The target is an orphan protein from Glaciecola.

Target sequence: MARKTALQTLLETHPNLVHSELCKVTSHVQREEDGWFVNTLLIVKSDVPFIFKRRKKYKNLESSVVNLTYYPEVKEIAGMEFETMKVVRIKVS

Starting nanobody, numbered sequentially rather than by an antibody scheme: DVQLQESGGGLVQAGGSLRLSCAASGSISSFLISGWWRQAPGKEREFVARIFRSGRTELADSVKGRFTISIDSAENTLALQMNRLKPEDTAVYYCFASSLRRYWGQGTQVTVSS

The two are predicted to dock like this:
């Protein structure tokens, strides 16, 4: 029986999760909302923003290369629908 | 790089049914979200239905109970089954598929006569 990494196990038990490696961050905007810091990343070759929340400020990732585990969401803002990616795991490459 | 092509549009009487299909040049099941929008003359493009890779679906309130969205992996197509059609369903129907980028088809006309 081949042994699996923790990441492989996560992806197998949550089939709606996507894992992408070596994603270049072109923009990182952080704003405080209701006691959380909301982080919005723009990624090269992606038209869809990547979003995660933390209780503390997160380091600026602009120009960094990251590995991301995420799933798609659709948010409504001002009566319009937008696709976003909710990040569940991020690691600087 | 992904090409989407709709088919199945046409003229149908009110109360009738149509099944739209969307063929993809790549694997349709590899997209994170796929679905349909429509645009009637003089109106903004409006959401109709979407299906997530997980199998979860969401439909616009105006079509719930009448329309069904599905993926046929064997045929590599996205489908929209439209039942109990009304004249207000008349529009050009566009399929879309998205992951990091969103792709659109050219549209297919659906006309519902009273």
């Amino acid at each position: 029986m081949a042994r699996k990494t923790a990441l492989q196990t996560l992806l197998e038990t949550h089939p709606n999760l996507v894992h992408s490696e070596l994603c270049k961050v072109t923009s990182h905007v952080q704003r405080e909302e209701d006691g959380w810091f909301v982080n919005t990343l723009l990624i090269v070759k992606s038209d869809v923003p990547f979003i995660f929340k933390r209780r503390k400020k997160y380091k600026n990732l602009e120009s960094s290369v990251v590995n991301l585990t995420y799933y798609p969401e659709v948010k409504e803002i001002a009566g319009m629908e937008f696709e976003t990616m909710k990040v569940v795991r991020i690691k600087v490459s | 790089d992904v090409q989407l092509q709709e088919s199945g549009g046409g003229l149908v009487q009110a109360g009738g049914s149509l099944r739209l299909s969307c063929a993809a040049s790549g694997s349709i099941s590899s997209f994170l979200i796929s679905g349909w929008w429509r645009q009637a003359p003089g109106k903004e493009r409006e959401f109709v239905a979407r299906i997530f890779r997980s199998g979860r679906t969401e439909l616009a309130d105006s079509v719930k109970g009448r329309f069904t969205i599905s993926i046929d992996s064997a045929e590599n197509t996205l489908a929209l089954q439209m039942n109990r059609l009304k004249p207000e369903d008349t529009a050009v129907y566009y399929c879309f598929a998205s992951s990091l980028r969103r792709y659109w088809g050219q549209g297919t006309q659906v006309t519902v006569s009273s």

All structures and effects on binding here are computed predictions, not measurements.

## Mutant 1

Q: What is the expected affinity change for the nanobody mutant L32A/E58R/L100I?

A: A large predicted increase. In CDR3, L100 rests against target S46 and F50. I100 gives up a backbone hydrogen bond to target D47 but nestles among S20, C23, I43, F50 and Y70, suggesting that its shape suits this largely nonpolar pocket. In CDR2, E58 has no lasting contact, whereas R58 forms a salt bridge with target E81. In CDR1, the smaller A32 keeps target P72 and M85 but loses V18. No single substitution can take the credit, and all three carry forward as the baseline.

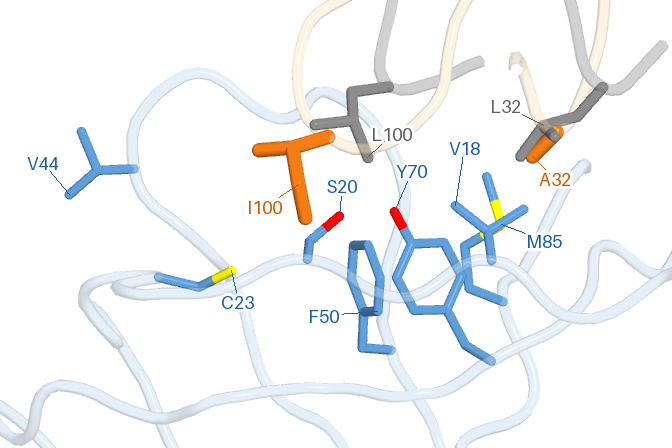
L100I and L32A near target V18, F50, Y70 and M85, with old side chains gray, new ones orange and target residues blue. Each close-up shows one of several predicted models, with close polar atoms joined by dashes; the text follows the consensus of the predictions, so the two can differ.

## Mutant 2

Q: Suppose R53Q/R58M/I100H is introduced into the baseline. What happens to predicted binding?

A: It probably weakens greatly. M58 trades the salt bridge to target E81 for contact with V74, and Q53 in CDR2 stops leaning on target N16. H100 hydrogen-bonds to target S20 but loses packing against I43, F50 and Y70, so a polar ring may fill this pocket poorly.

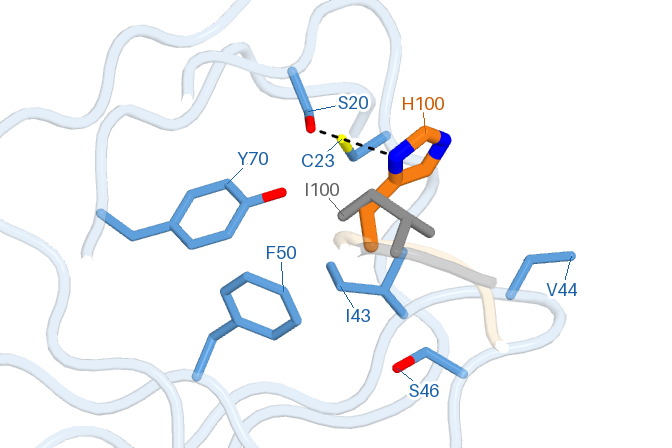
I100H among target S20, C23, I43, F50 and Y70.

## Mutant 3

Q: What happens to modelled binding if we go with A32D/F96D?

A: It is predicted to get much weaker. In the baseline, A32 sits against target P72 and M85, while F96 in CDR3 grazes target E83. The mutant has no reliable placement, but aspartates would plausibly be unwelcome beside both a nonpolar patch and an acid.

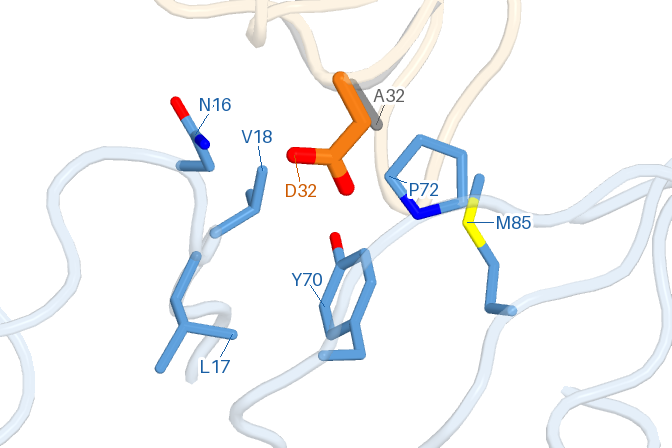
A32D overlaid on the baseline pose, near target V18, P72 and M85.

## Mutant 4

Q: Compare S54H/R101D with the baseline: which is predicted to bind more tightly?

A: The baseline, by a wide predicted margin. H54 in CDR2 keeps the serine's contact with target N16. In CDR3, D101 replaces a like-charge encounter with target K45 by a salt bridge. However, binder I100 loses its backbone hydrogen bond to target S46 and its contact with Y70. Disturbing the loop may cost more than the new charge pair returns.

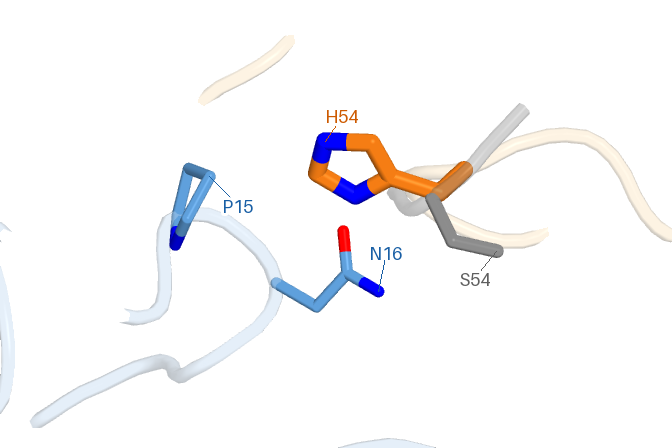
S54H beside target P15 and N16.

## Mutant 5

Q: Is R58Y/S99F/R102K harmful or helpful?

A: Very harmful, the prediction suggests. The baseline's R58 pairs with target E81, and its CDR3 residue R102 with target D47 and E83. With no dependable pose, the new contacts are unknown. Tyrosine removes a charge, lysine may not reproduce arginine's pairing, and phenylalanine may crowd the spot where S99 skims target V18, Y70 and M85.

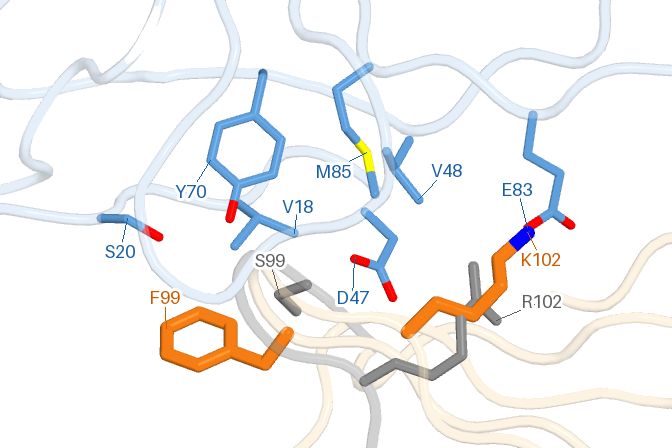
R102K and S99F near target D47, Y70, E83 and M85.

## Mutant 6

Q: What affinity change is expected for F52M/R58K?

A: A predicted decrease. F52 in CDR2 lies across target P72, E73 and V74, and methionine exchanges the E73 contact for E83. K58 stays positive but only brushes target E81. Arginine's longer reach may matter for that salt bridge, though losing the aromatic ring could also contribute.

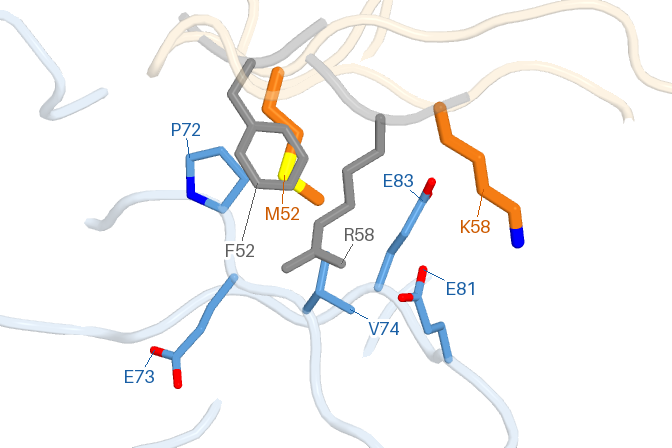
F52M and R58K near target P72, V74, E81 and E83.

## Mutant 7

Q: Suppose the binder receives I33V/R102L. How does predicted binding respond?

A: It likely weakens sharply, and the mutant cannot be placed with confidence. Valine shortens a CDR1 side chain that touches target P72, E83 and M85. Leucine cannot replace R102's salt bridges to target D47 and E83. Either loss could be responsible.

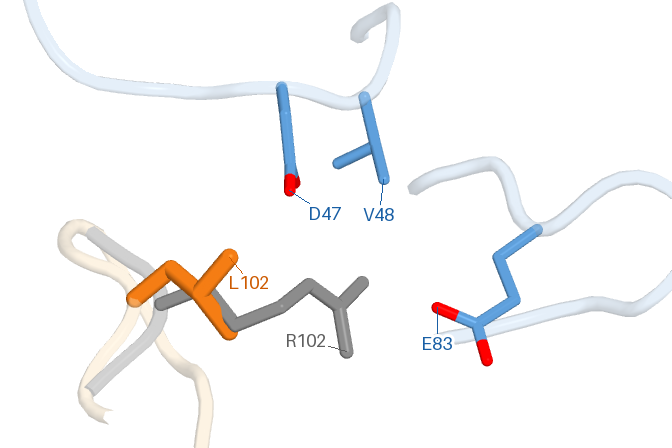
R102L overlaid on the baseline pose, near target D47, V48 and E83.

## Mutant 8

Q: What should we expect if we go with I33K/R101S/R102Y?

A: Much weaker predicted binding, with no trustworthy pose. Serine removes the positive charge near target K45, which in principle relieves repulsion. Any benefit is presumably outweighed by bringing K33's charge toward target P72 and M85, or by removing R102's salt bridges.

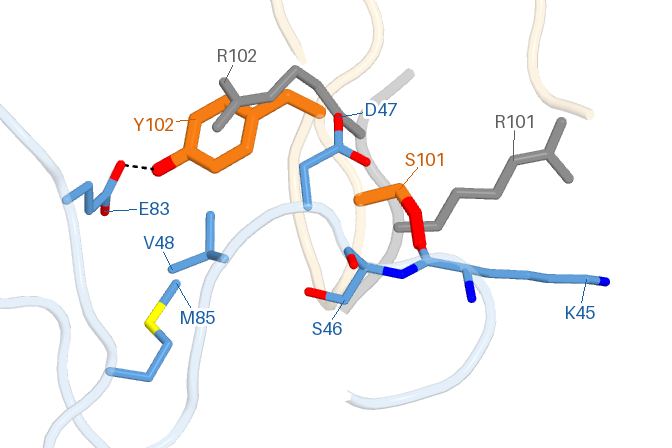
R102Y and R101S near target K45, D47 and E83.

## Mutant 9

Q: Which is modelled to bind more tightly, A32V/S54G or the baseline?

A: The prediction strongly favors the baseline. The mutant's contacts are uncertain. Branched valine may fit awkwardly where A32 meets target P72 and M85, while glycine removes the side chain beside target N16 and may loosen CDR2.

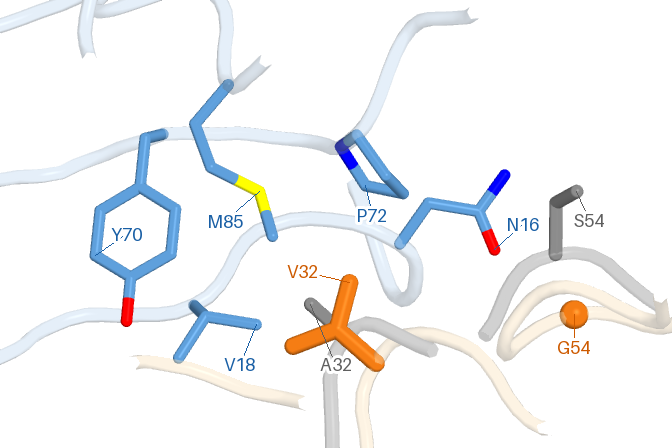
A32V and S54G near target N16, V18, P72 and M85.

## Mutant 10

Q: Does I33L/I100M/R102S help or harm?

A: It harms predicted binding, and the nanobody adopts a different pose. L33 keeps target E83 but exchanges P72 and M85 for V74. M100 makes no persistent contact, and S102 hydrogen-bonds to the backbone of target P72 in place of arginine's salt bridges. Keeping positions 33 and 100 hydrophobic is apparently not enough here to hold the arrangement.

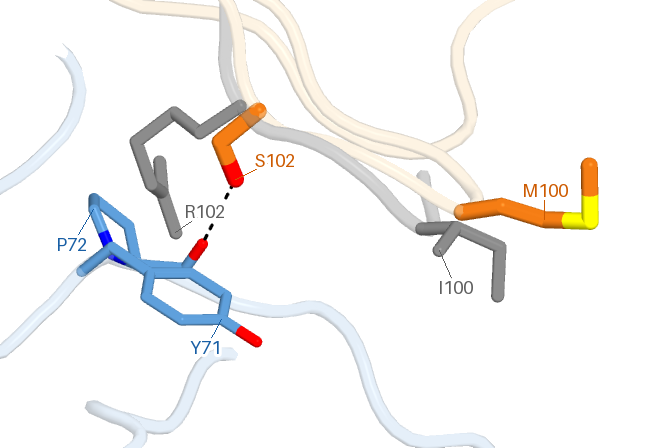
I100M and R102S near target Y71 and P72, with the baseline overlaid on the mutant's pose.

## Mutant 11

Q: What is the expected affinity change for S54L/I100F?

A: A large predicted decrease. No convincing pose emerges, so the explanation is tentative. Phenylalanine may be too bulky for the pocket that I100 occupies beside target I43 and F50, and leucine may suit the polar target N16 less well than serine does.

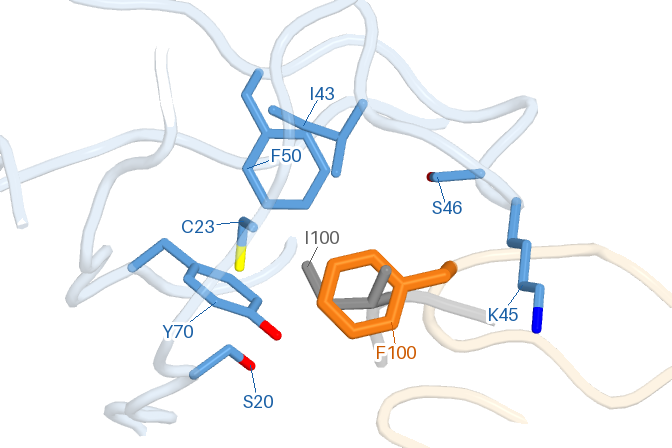
I100F near target S20, C23, I43, F50 and Y70.

## Mutant 12

Q: Suppose we introduce I33P/R56I/S99A. What becomes of modelled binding?

A: It probably falls steeply, and the complex is too uncertain to read. In the baseline, R56 in CDR2 only skims target P72 and V74, and S99's contacts are similarly light. I33 is more closely engaged, so proline, which restricts the backbone, is a plausible but unproven culprit.

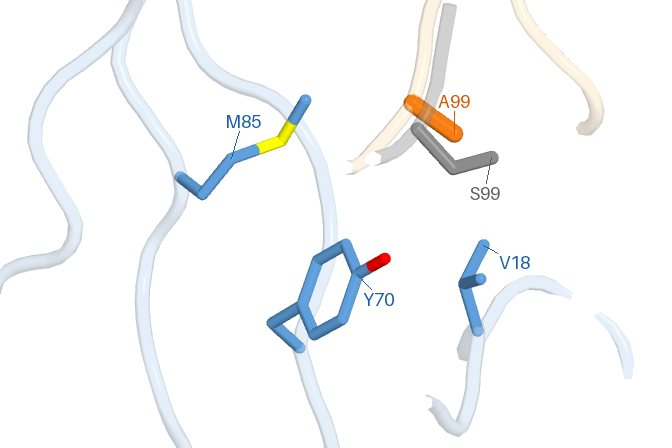
S99A overlaid on the baseline pose, near target V18, Y70 and M85.

## Mutant 13

Q: What happens if we go with S30G/R102P?

A: Predicted binding gets far weaker, and the pose changes. G30 in CDR1 loses serine's faint contact with target V18. P102 meets target Y71 instead of pairing with D47 and E83. The lost charge and the altered flexibility of both loops may contribute.

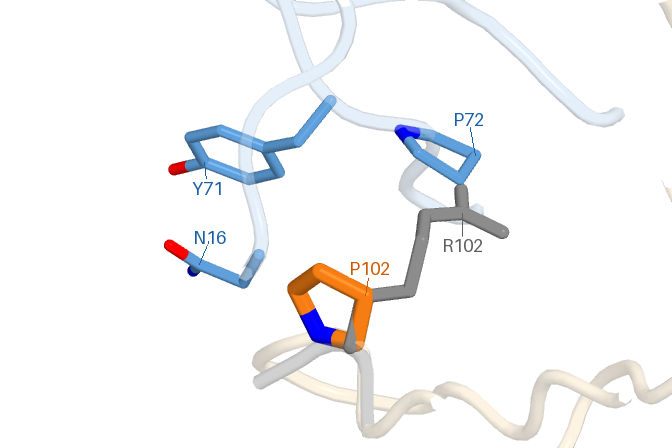
R102P near target N16, Y71 and P72, with the baseline overlaid on the mutant's pose.

## Mutant 14

Q: Compare S30T/F52H with the baseline: which has the higher predicted affinity?

A: The baseline is expected to bind far more tightly, and the mutant finds no clear position. Histidine keeps a ring but is more polar than phenylalanine, perhaps a poor match for target P72 and V74. The effect of threonine's extra methyl near target V18 cannot be separated out.

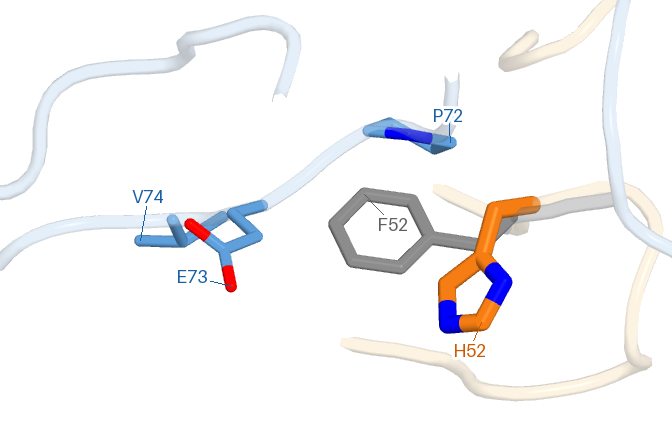
F52H overlaid on the baseline pose, near target P72, E73 and V74.

## Mutant 15

Q: Is R53N/S54T harmful or helpful?

A: Helpful, according to the prediction. R53 hydrogen-bonds to the backbone of target P15, whereas N53 bonds to that of N16. Both substituted positions still rest against N16. Elsewhere, binder F52, R56 and S99 gain packing with target E83, V74 and Y70, respectively. Binder I33 loses contact with target E83, and binder R102 loses its E83 salt bridge and D47 packing. The compact polar pair may let CDR2 settle more closely. Both substitutions join the baseline.

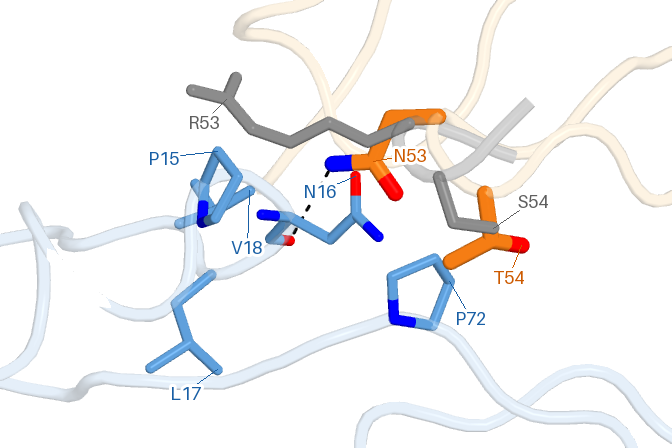
R53N and S54T near target P15, N16 and V18.

## Mutant 16

Q: What affinity change should we expect from S30D/F52Y?

A: A large predicted drop, with no well-defined pose. F52 now contacts target P72, E73, V74 and E83, possibly leaving little room for a hydroxyl. Aspartate also puts a charge near the nonpolar target V18, so either substitution may be at fault.

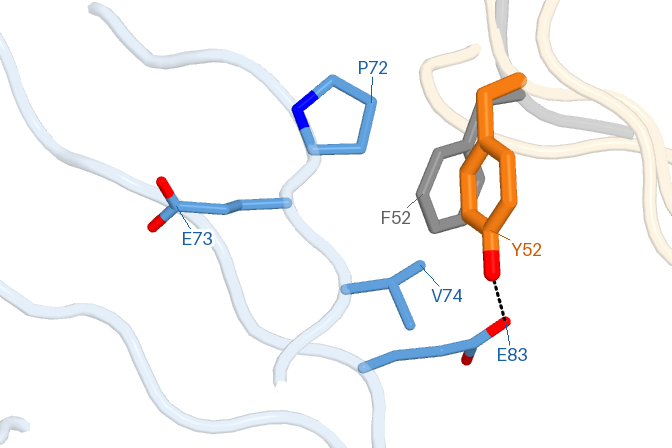
F52Y near target P72, E73, V74 and E83.

## Mutant 17

Q: Suppose S30R/R56Y is introduced. What happens to predicted binding?

A: Probably little change at all. R30, like serine, only grazes target V18. Y56 keeps arginine's contact with target V74 and adds a hydrogen bond to E81, without an evident net gain. Neither substitution carries forward.

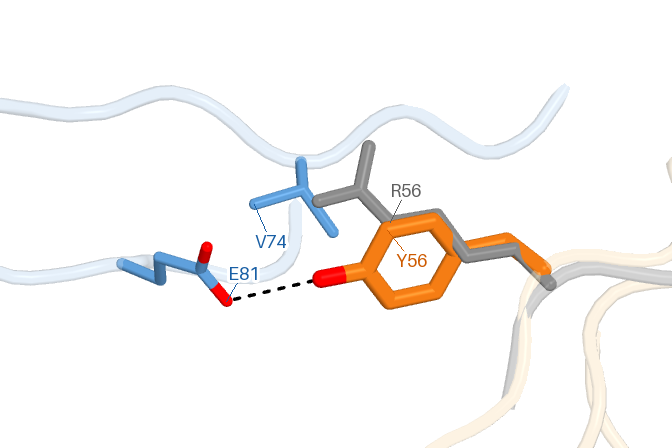
R56Y beside target V74 and E81.

## Mutant 18

Q: What happens to modelled binding with R58Y/I100V?

A: It is predicted to weaken. Y58 touches target V74 but forfeits arginine's salt bridges, now to both E81 and E83. V100 makes backbone hydrogen bonds to target S46 and Y70, yet packs only against F50, losing S20, C23 and I43. Binder R102 regains its bridge to target E83, apparently too little to compensate.

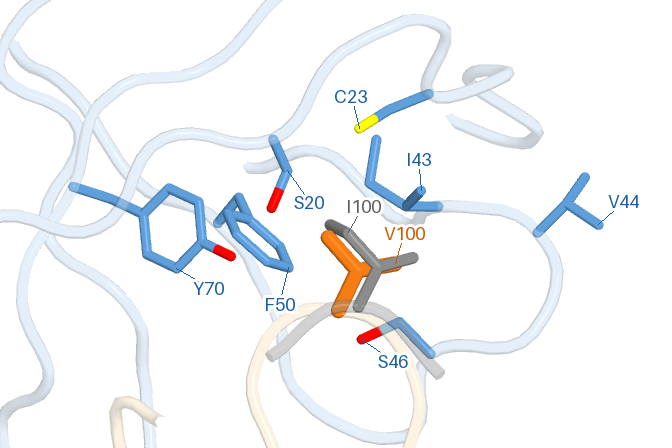
I100V among target S20, C23, I43, F50 and Y70.

## Mutant 19

Q: Which is expected to bind more tightly, I33Y/R101P or the baseline?

A: The baseline, by a large computed margin. Y33 keeps target M85 but leaves P72, touching V48 and hydrogen-bonding to D47. P101 meets target K45 without arginine's like charge, and binder F52 loses target E73. These contacts do not readily explain so large a drop.

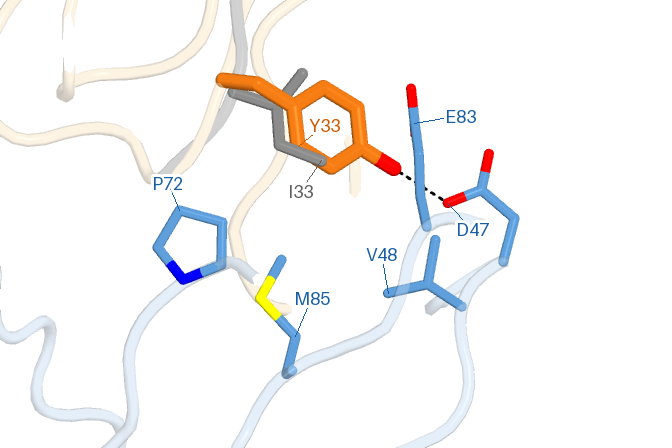
I33Y near target D47, V48, P72 and M85.

## What the predictions favor

The best design overall is mutant 15, carrying L32A/R53N/S54T/E58R/L100I. It is predicted to bind far better than the starting nanobody, with a confidently modelled interface.

Final sequence: DVQLQESGGGLVQAGGSLRLSCAASGSISSFAISGWWRQAPGKEREFVARIFNTGRTRLADSVKGRFTISIDSAENTLALQMNRLKPEDTAVYYCFASSIRRYWGQGTQVTVSS

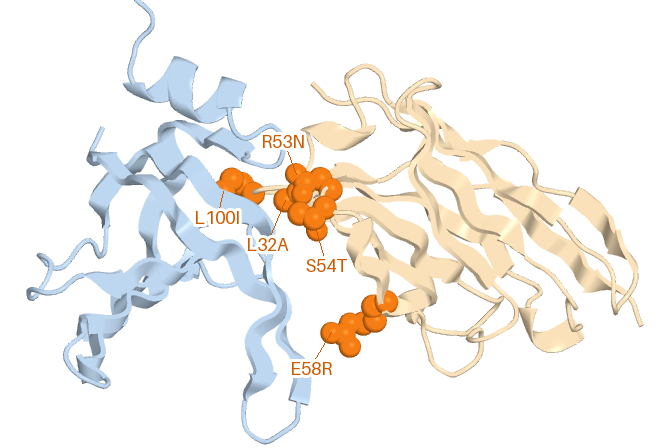
The final complex, with the target pale blue, the binder pale orange and the side chains of L32A/R53N/S54T/E58R/L100I as orange spheres.

Because every mutant combines substitutions, preferences at single positions remain inferences. The predictions favor closely fitted nonpolar side chains: binder I100 in the pocket of target S20, C23, I43 and F50, binder A32 and I33 against target P72 and M85, and binder F52 over target P72 to V74. Around these, they favor arginines at binder positions 50 and 58 facing the acidic patch of target E81 and E83, and compact polar residues at binder positions 53 and 54 beside target N16.

The predictions disfavor charge at binder positions 32 and 33, more polar rings at 52, and replacing R58 or I100, even conservatively. Binder R102 also seems worth keeping, since every mutant that replaces it fares worse, although its bridge to target E83 is absent from the final design. They give no reason to pursue an extra salt bridge or hydrogen bond at the expense of the nonpolar fit.